Nanobody design against an archaeal KaiC-like domain-containing protein

The target is a KaiC-like domain-containing protein from Archaea: MDLIEEVKNKQIVLVVLPKTQYTNKLIEVVKAVDVVSNKVCYVCLNKPYNSIIDNLKANNLDLDKYFFIDVLTSTVKTPEPTDNCEFVQSPSALTDISLAFTKAVQEMNCNNVLFDAISTLTIYQDIGEIIKFTQNLMTKARVSGVKSVYIALKEDSDELVKDLTMFVDGVVELG

The starting nanobody, numbered sequentially rather than by an antibody scheme, is: QVQLQESGGGLVQPGGSLRLSCAASGTDSGLYEAGWYRQAPGKERELVASISILIGPSYAESVEGRFTISRDNVKNTLYLQMNSLKPEDTAMYYCRDDFDNSWGQGTQVTVSS

This is the structural model for those sequences.
Amino acid sequence: MDLIEEVKNKQIVLVVLPKTQYTNKLIEVVKAVDVVSNKVCYVCLNKPYNSIIDNLKANNLDLDKYFFIDVLTSTVKTPEPTDNCEFVQSPSALTDISLAFTKAVQEMNCNNVLFDAISTLTIYQDIGEIIKFTQNLMTKARVSGVKSVYIALKEDSDELVKDLTMFVDGVVELG
Amino acid sequence: QVQLQESGGGLVQPGGSLRLSCAASGTDSGLYEAGWYRQAPGKERELVASISILIGPSYAESVEGRFTISRDNVKNTLYLQMNSLKPEDTAMYYCRDDFDNSWGQGTQVTVSS
Repeated sequence: MDLIEEVKNKQIVLVVLPKTQYTNKLIEVVKAVDVVSNKVCYVCLNKPYNSIIDNLKANNLDLDKYFFIDVLTSTVKTPEPTDNCEFVQSPSALTDISLAFTKAVQEMNCNNVLFDAISTLTIYQDIGEIIKFTQNLMTKARVSGVKSVYIALKEDSDELVKDLTMFVDGVVELG
Repeated sequence: QVQLQESGGGLVQPGGSLRLSCAASGTDSGLYEAGWYRQAPGKERELVASISILIGPSYAESVEGRFTISRDNVKNTLYLQMNSLKPEDTAMYYCRDDFDNSWGQGTQVTVSS
């Protein structure tokens, strides 16, 4: 299955990949999202902002194309404010993540939102709450005409993937 | 502030092995969310191995099956075991805590016959 064609032609895409291939396959997903987007909102749910920007730089991606939502850095230190990243206090603060999503779409003009990785949230919240949260964001994206891509790690997310598959426009399994 | 000291680099023949070490001081993070990067002359710095509490280890395609990232919780030390080394692995290697903004001096790995 061609990842770029799915991301190009579908509004909401679920990408499932194995944990052991995360480093390898993540950049493949990011490049596919980048090539079809004018401005990308990158939601840092697994690795923090600083790690993600280093990886993007290493792959010659233009950081000016990105706005970030970081849910991790504030759990360990007070982040230094930046214009291109919204720091949320924790991955369990779903309301604040939703507000940051709205800012990215409405104020920062992002036309695609990448969740890296939505399955990570199930460690912090009940899976039913994560499903409801994710469906609400999908509804907001559809109303706004914004694309979104959700990464799920295969080993941790069987029930989550089954439920989300009913609401997305495409599913891509990598690895 | 985290201060990182990489060590264990050197000159090795193709097919050989090296074990890199990264010691963290000035913080109690222990490098639980961390990675190893490398930079060859004239190229961009690239992530080769990553470790996190949630995912465990993961690797770039070019090193998968040959490199192993690990952490010693008692020593707060991050390791990179590099086996079956190739000339293409020649680079300066850096460790990094995911929450830190700075880079150390790195440790040179040279693979040549």

All structures here are predicted, and each outcome is computed from the modelled interface rather than measured.

Round 1 makes three swaps in the starting nanobody: serine 58 to aspartate in CDR2, and phenylalanine 99 to methionine and aspartate 100 to tyrosine in CDR3. The variant is predicted to bind better and becomes the baseline. The starting design has no reliable placement on the target, whereas this one settles into a defined position. Asp58 rests against target Tyr22 and Thr23 and hydrogen bonds to the backbone and side chain of Thr23, both natural partners for a carboxylate. Met99 lies against the hydrophobic target residues Leu72 and Val76, while Tyr100 also meets Val76 and makes a backbone hydrogen bond to target Lys77. The swaps arrive together, so none can be credited alone.

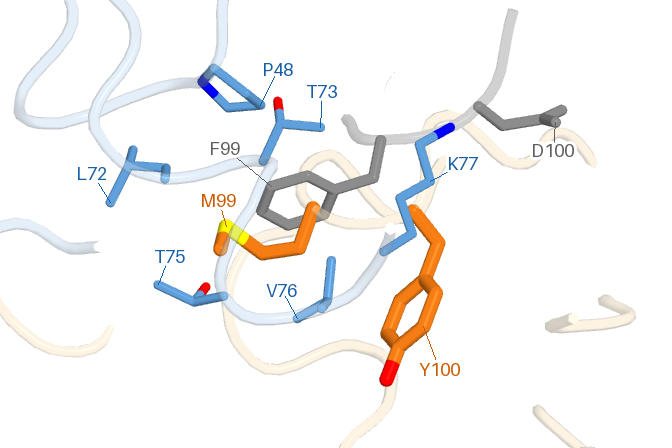
Phenylalanine 99 to methionine and aspartate 100 to tyrosine, with old side chains in gray, new ones in orange and target residues, including Leu72, Val76 and Lys77, in blue. These views use one predicted model apiece and draw its polar contacts as dashes; only those that persist from model to model count as bonds in the text.

Round 2 changes isoleucine 55 to glutamate in the binder's CDR2, and it underperforms in silico by a wide margin. Ile55 sits against target Lys19, Tyr22 and Asn46, but with glutamate the nanobody can no longer be placed reliably. A nearby lysine might seem to invite an acid, yet the isoleucine probably uses the hydrocarbon stem of Lys19 and the ring of Tyr22, surfaces poorly suited to a charge.

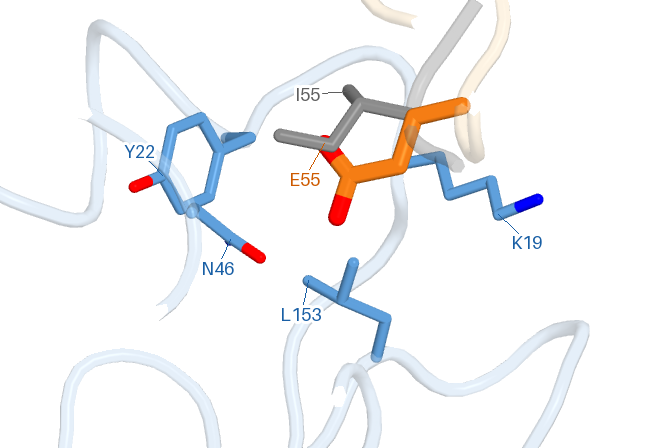
Isoleucine 55 to glutamate, overlaid on the baseline pose beside target Lys19, Tyr22, Asn46 and Leu153.

Round 3 puts the opposite charge at the same site, isoleucine 55 to arginine. It is computed to be strongly unfavorable. The contacts with target Lys19, Tyr22 and Asn46 again give way to an uncertain pose. Since both charges fare badly, the likely requirement is a compact nonpolar side chain, and the baseline keeps Ile55.

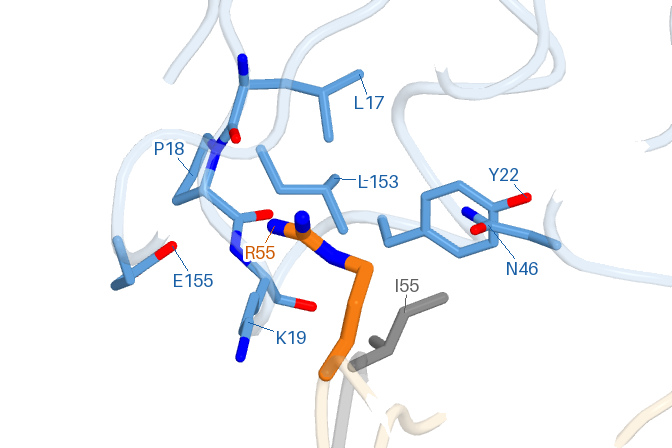
Isoleucine 55 to arginine, overlaid on the baseline pose near target Lys19, Tyr22, Leu153 and Glu155.

Round 4 pairs aspartate 58 to asparagine in CDR2 with tyrosine 100 to threonine in CDR3. The pair is predicted to bind far worse and is dropped. No dependable complex emerges to replace the contacts of Asp58 with target Tyr22 and Thr23, or of Tyr100 with target Val76 and Lys77. A neutral amide may accept hydrogen bonds less strongly than a carboxylate, and threonine offers less surface than tyrosine, but either swap could be responsible.

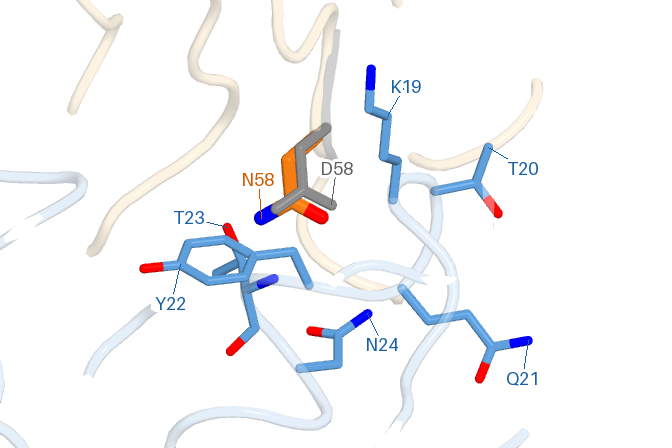
Aspartate 58 to asparagine, overlaid on the baseline pose with target Tyr22, Thr23 and Asn24.

In round 5, the binder's tyrosine 100 to isoleucine swap is predicted to be very harmful. Tyr100 leans on target Val76 and bonds through its backbone to target Lys77, while the isoleucine variant finds no settled position. Hydrophobicity alone appears insufficient. The flat ring may matter, or a side chain branched close to the backbone, as isoleucine and threonine both are, may disturb the loop.

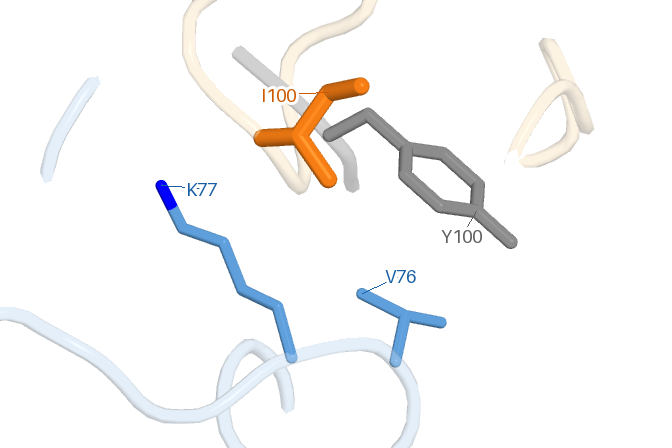
Tyrosine 100 to isoleucine beside target Val76 and Lys77.

Round 6 changes leucine 54 to isoleucine in CDR2 and is predicted to be harmless, with no clear gain, so the baseline keeps leucine. Both residues make a backbone hydrogen bond to target Lys19 and nestle against target Thr120 and Ile123. Elsewhere, binder Arg96 gains a contact with target Asn50, and binder Ile55 loses its contact with Lys19. This patch seems to accept either shape of aliphatic side chain.

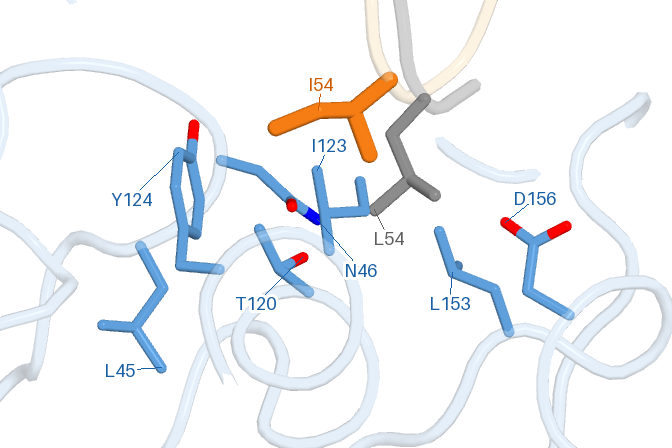
Leucine 54 to isoleucine among target Asn46, Thr120, Ile123 and Leu153.

Round 7 combines serine 50 to asparagine with isoleucine 55 to glutamate, both in CDR2, and it underperforms heavily in silico. In the baseline, Ser50 only grazes target Thr23 and Lys47, while Ile55 lies against target Lys19, Tyr22 and Asn46. The variant has no trustworthy pose. Glu55 alone already has that effect, so all that can be said of Asn50 is that it fails to rescue it.

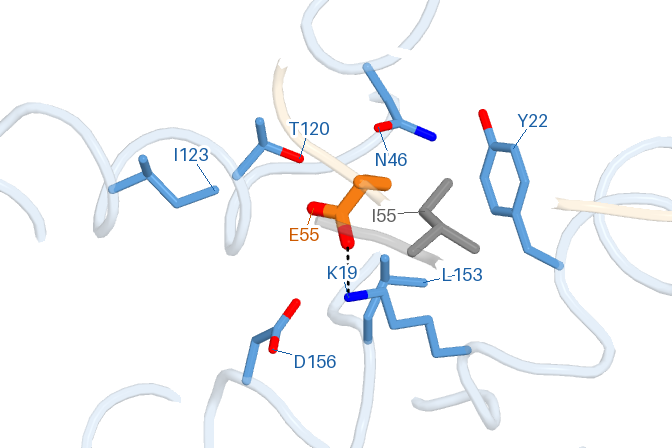
Isoleucine 55 to glutamate with target Lys19, Tyr22, Asn46 and Leu153.

Round 8 swaps aspartate 58 to tyrosine in CDR2 and arginine 96 to glutamine in CDR3. The combination is computed to be highly unfavorable and is discarded. Arg96 forms a salt bridge with target Asp54, hydrogen bonds to the backbone of target Asn50 and touches target Ser51. Glutamine cannot supply its charge, and tyrosine puts a bulky ring where Asp58 bonds to target Thr23. Either change could explain why the nanobody no longer docks convincingly.

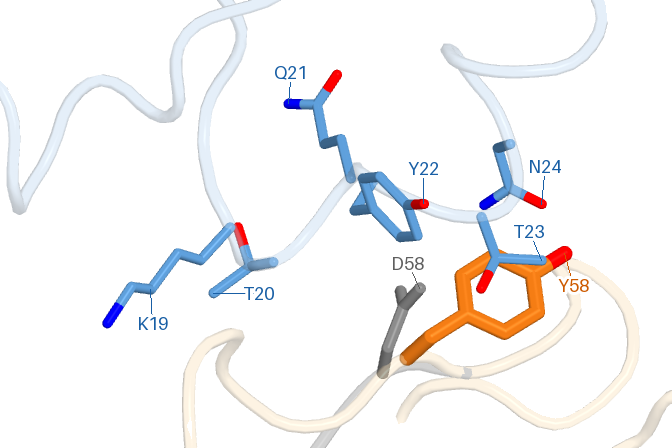
Aspartate 58 to tyrosine, overlaid on the baseline pose next to target Tyr22, Thr23 and Asn24.

Round 9, tyrosine 59 to glutamine in CDR2, outperforms the baseline in silico by a wide margin and is carried forward. Tyr59 makes a backbone hydrogen bond to target Asn24, whereas Gln59 only brushes target Thr23 and Asn24, so the local contacts do not explain the gain. Farther away, binder Ala34 and Ile51 acquire backbone hydrogen bonds to target Lys47, and binder Leu54 reaches target Ser119. Removing the ring may let the nanobody seat itself better across the interface.

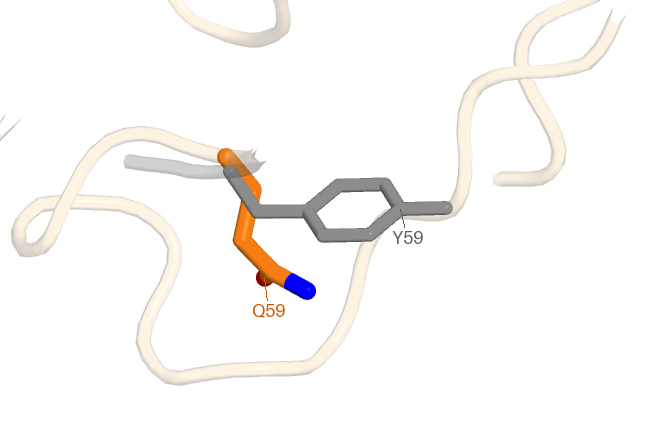
Tyrosine 59 to glutamine, with no target residue near enough to be drawn.

Round 10 changes aspartate 98 to valine in CDR3, and the variant is predicted to bind much worse. Asp98 fits against target Lys47, Pro48 and Ser51, forming a salt bridge with the lysine and a hydrogen bond with the serine. A valine side chain can form neither, which is a plausible reason the model loses its defined pose. Asp98 stays.

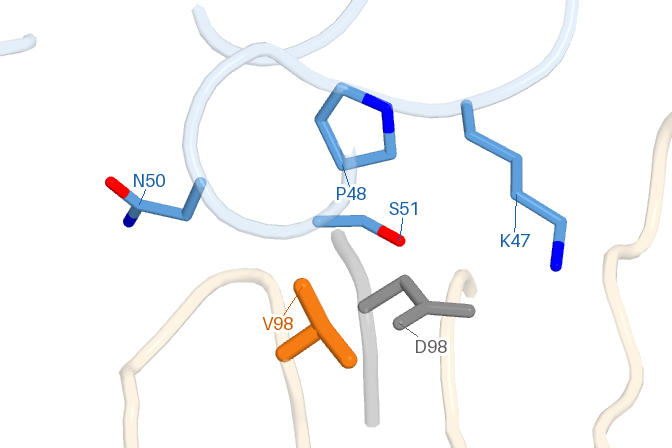
Aspartate 98 to valine beside target Lys47, Pro48, Asn50 and Ser51.

In round 11, methionine 99 to proline in CDR3 is computed to be strongly unfavorable. Met99 spans target Pro48, Leu72 and Val76. Proline keeps Pro48 and Val76 and adds a backbone hydrogen bond to target Asn50, but it does not reach Leu72. Binder Arg96 shifts its packing from target Ser51 to Asn50, and binder Ala34 and Ile51 lose their backbone bonds to target Lys47. The short, rigid ring probably both underfills the hydrophobic patch and alters how the nanobody sits, and the baseline retains methionine.

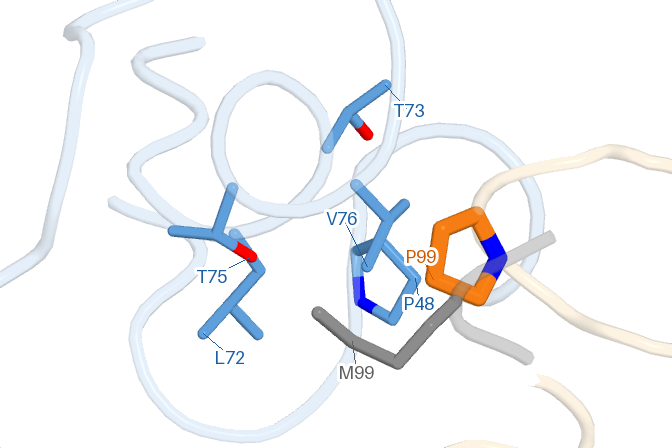
Methionine 99 to proline with target Pro48, Leu72 and Val76.

Round 12 changes isoleucine 55 to valine in CDR2. The swap is predicted to be helpful and joins the baseline. Ile55 at this stage contacts target Lys19, Tyr22 and Leu153, and valine keeps Lys19 and Tyr22 while giving up Leu153. A lost contact does not itself explain an improvement. Taken with the glutamate and arginine results, it suggests a snug nonpolar site where a slightly smaller side chain fits more easily.

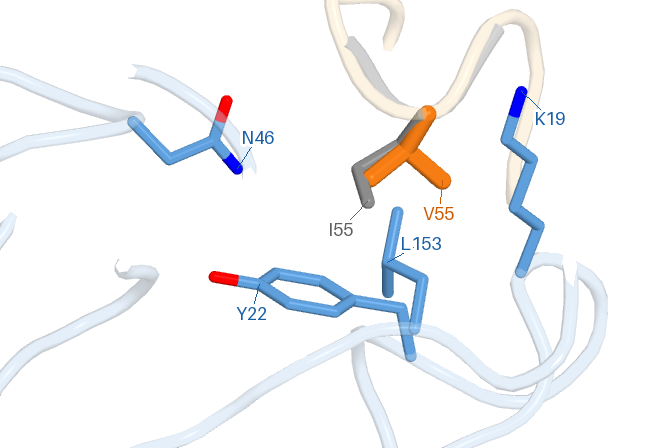
Isoleucine 55 to valine beside target Lys19, Tyr22, Asn46 and Leu153.

Round 13, serine 52 to aspartate in CDR2, greatly underperforms in silico and is not kept. Ser52 hydrogen bonds to target Asn46, while the aspartate variant cannot be positioned with any certainty. The small hydroxyl can both donate and accept a hydrogen bond. A carboxylate only accepts, and it may be too large or too costly to strip of water here.

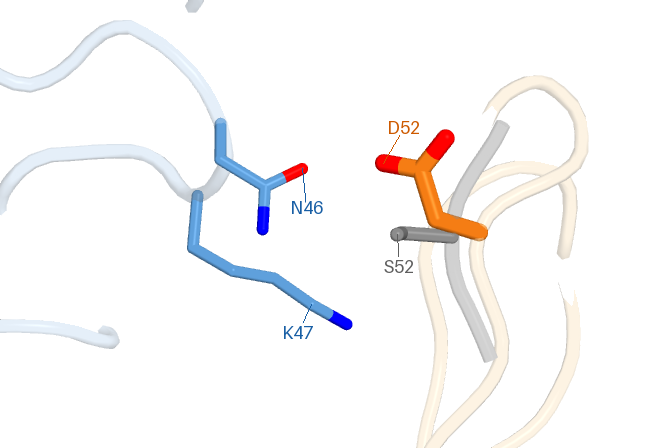
Serine 52 to aspartate, overlaid on the baseline pose with target Asn46 and Lys47.

Round 14 changes glutamate 33 to aspartate in CDR1. It is computed to be favorable and becomes part of the baseline. Both residues make only glancing contact with target Asn46 and Lys47, so the contacts offer no explanation. The shorter side chain may hold the same charge near the lysine with less crowding.

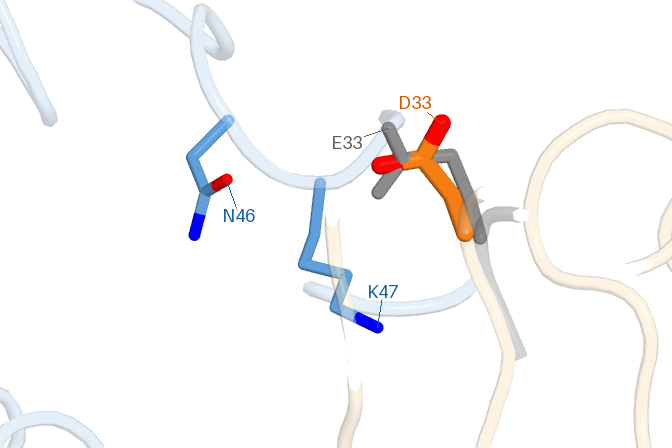
Glutamate 33 to aspartate near target Asn46 and Lys47.

Round 15 makes two CDR2 swaps, isoleucine 51 to methionine and isoleucine 53 to arginine. This variant is predicted to bind better, and both are carried forward. Met51 keeps the backbone hydrogen bond that Ile51 makes to target Lys47. Ile53 just skims target Ile123, and Arg53 has no consistent partner on the target. The contacts do not account for the gain, nor can it be assigned to either swap.

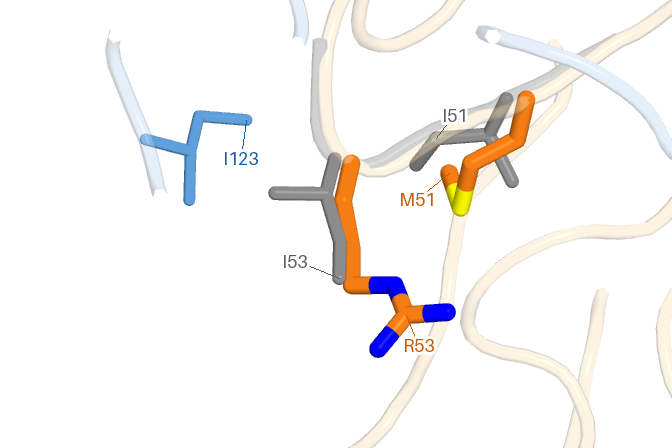
Isoleucine 51 to methionine and isoleucine 53 to arginine, shown with target Ile123.

Round 16 changes aspartate 98 to glycine in CDR3 and is predicted to be very harmful, leaving the baseline unchanged. Glycine loses the salt bridge to target Lys47 and the hydrogen bond to target Ser51, and it keeps only faint contact with target Pro48 and Ser51. Binder Asp33 now meets Lys47 and Pro48 and bonds to Ser51, but this does not compensate. Backbone bonds also vanish between binder Ala34 and Met51 and target Lys47, and between binder Leu54 and target Lys19. Together with the valine result, this suggests that the Asp98 carboxylate helps hold the wider interface in register.

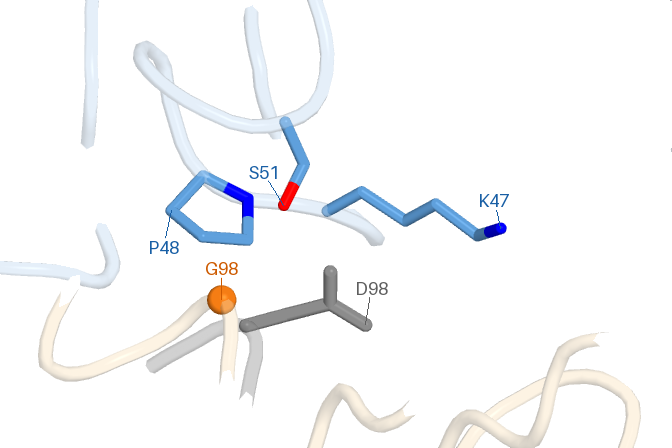
Aspartate 98 to glycine beside target Lys47, Pro48 and Ser51.

The best design overall is the baseline from round 15, which has a confidently modelled interface and far outperforms the starting nanobody in silico. It differs from the start by Asp33, Met51, Arg53, Val55, Asp58, Gln59, Met99 and Tyr100.

Its sequence is: QVQLQESGGGLVQPGGSLRLSCAASGTDSGLYDAGWYRQAPGKERELVASMSRLVGPDQAESVEGRFTISRDNVKNTLYLQMNSLKPEDTAMYYCRDDMYNSWGQGTQVTVSS

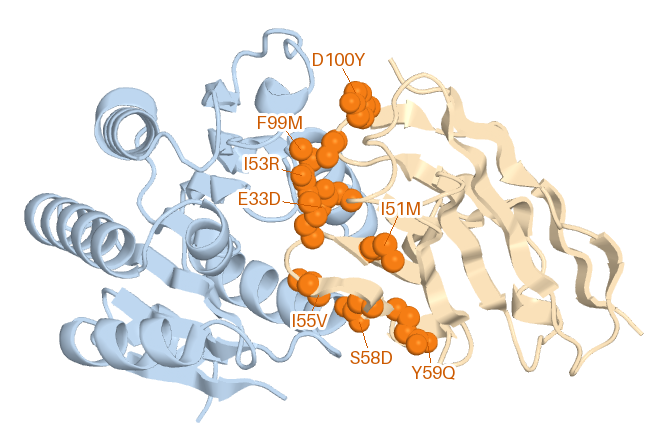
The whole final complex, with the target in pale blue, the binder in pale orange and side chains that differ from the start as orange spheres.

The predictions favor a binder that meets the target's stretch from Asn46 to Asp54 with matched polar groups. The clearest need is binder Asp98, paired with target Lys47 and Ser51. Binder Ser50 and the backbones of Ala34 and Met51 also bond to Lys47, and a small hydroxyl at binder position 52 suits target Asn46. Binder Arg96 pairs with target Asp54 and, elsewhere on the surface, binder Asp58 bonds to target Tyr22 and Thr23. Both look worth keeping, although neither is changed in isolation.

Around this polar center, the predictions favor nonpolar side chains of suitable size on the binder: leucine or isoleucine at 54 against target Thr120, valine at 55 against target Lys19 and Tyr22, methionine at 99 across target Pro48, Leu72 and Val76, and tyrosine at 100 on Val76. They also prefer Gln59 and Asp33 in the binder, so positions with little direct contact deserve attention. They disfavor a charge of either sign at binder position 55, aspartate at 52, loss of the acid at 98, proline at 99 and isoleucine in place of the ring at 100.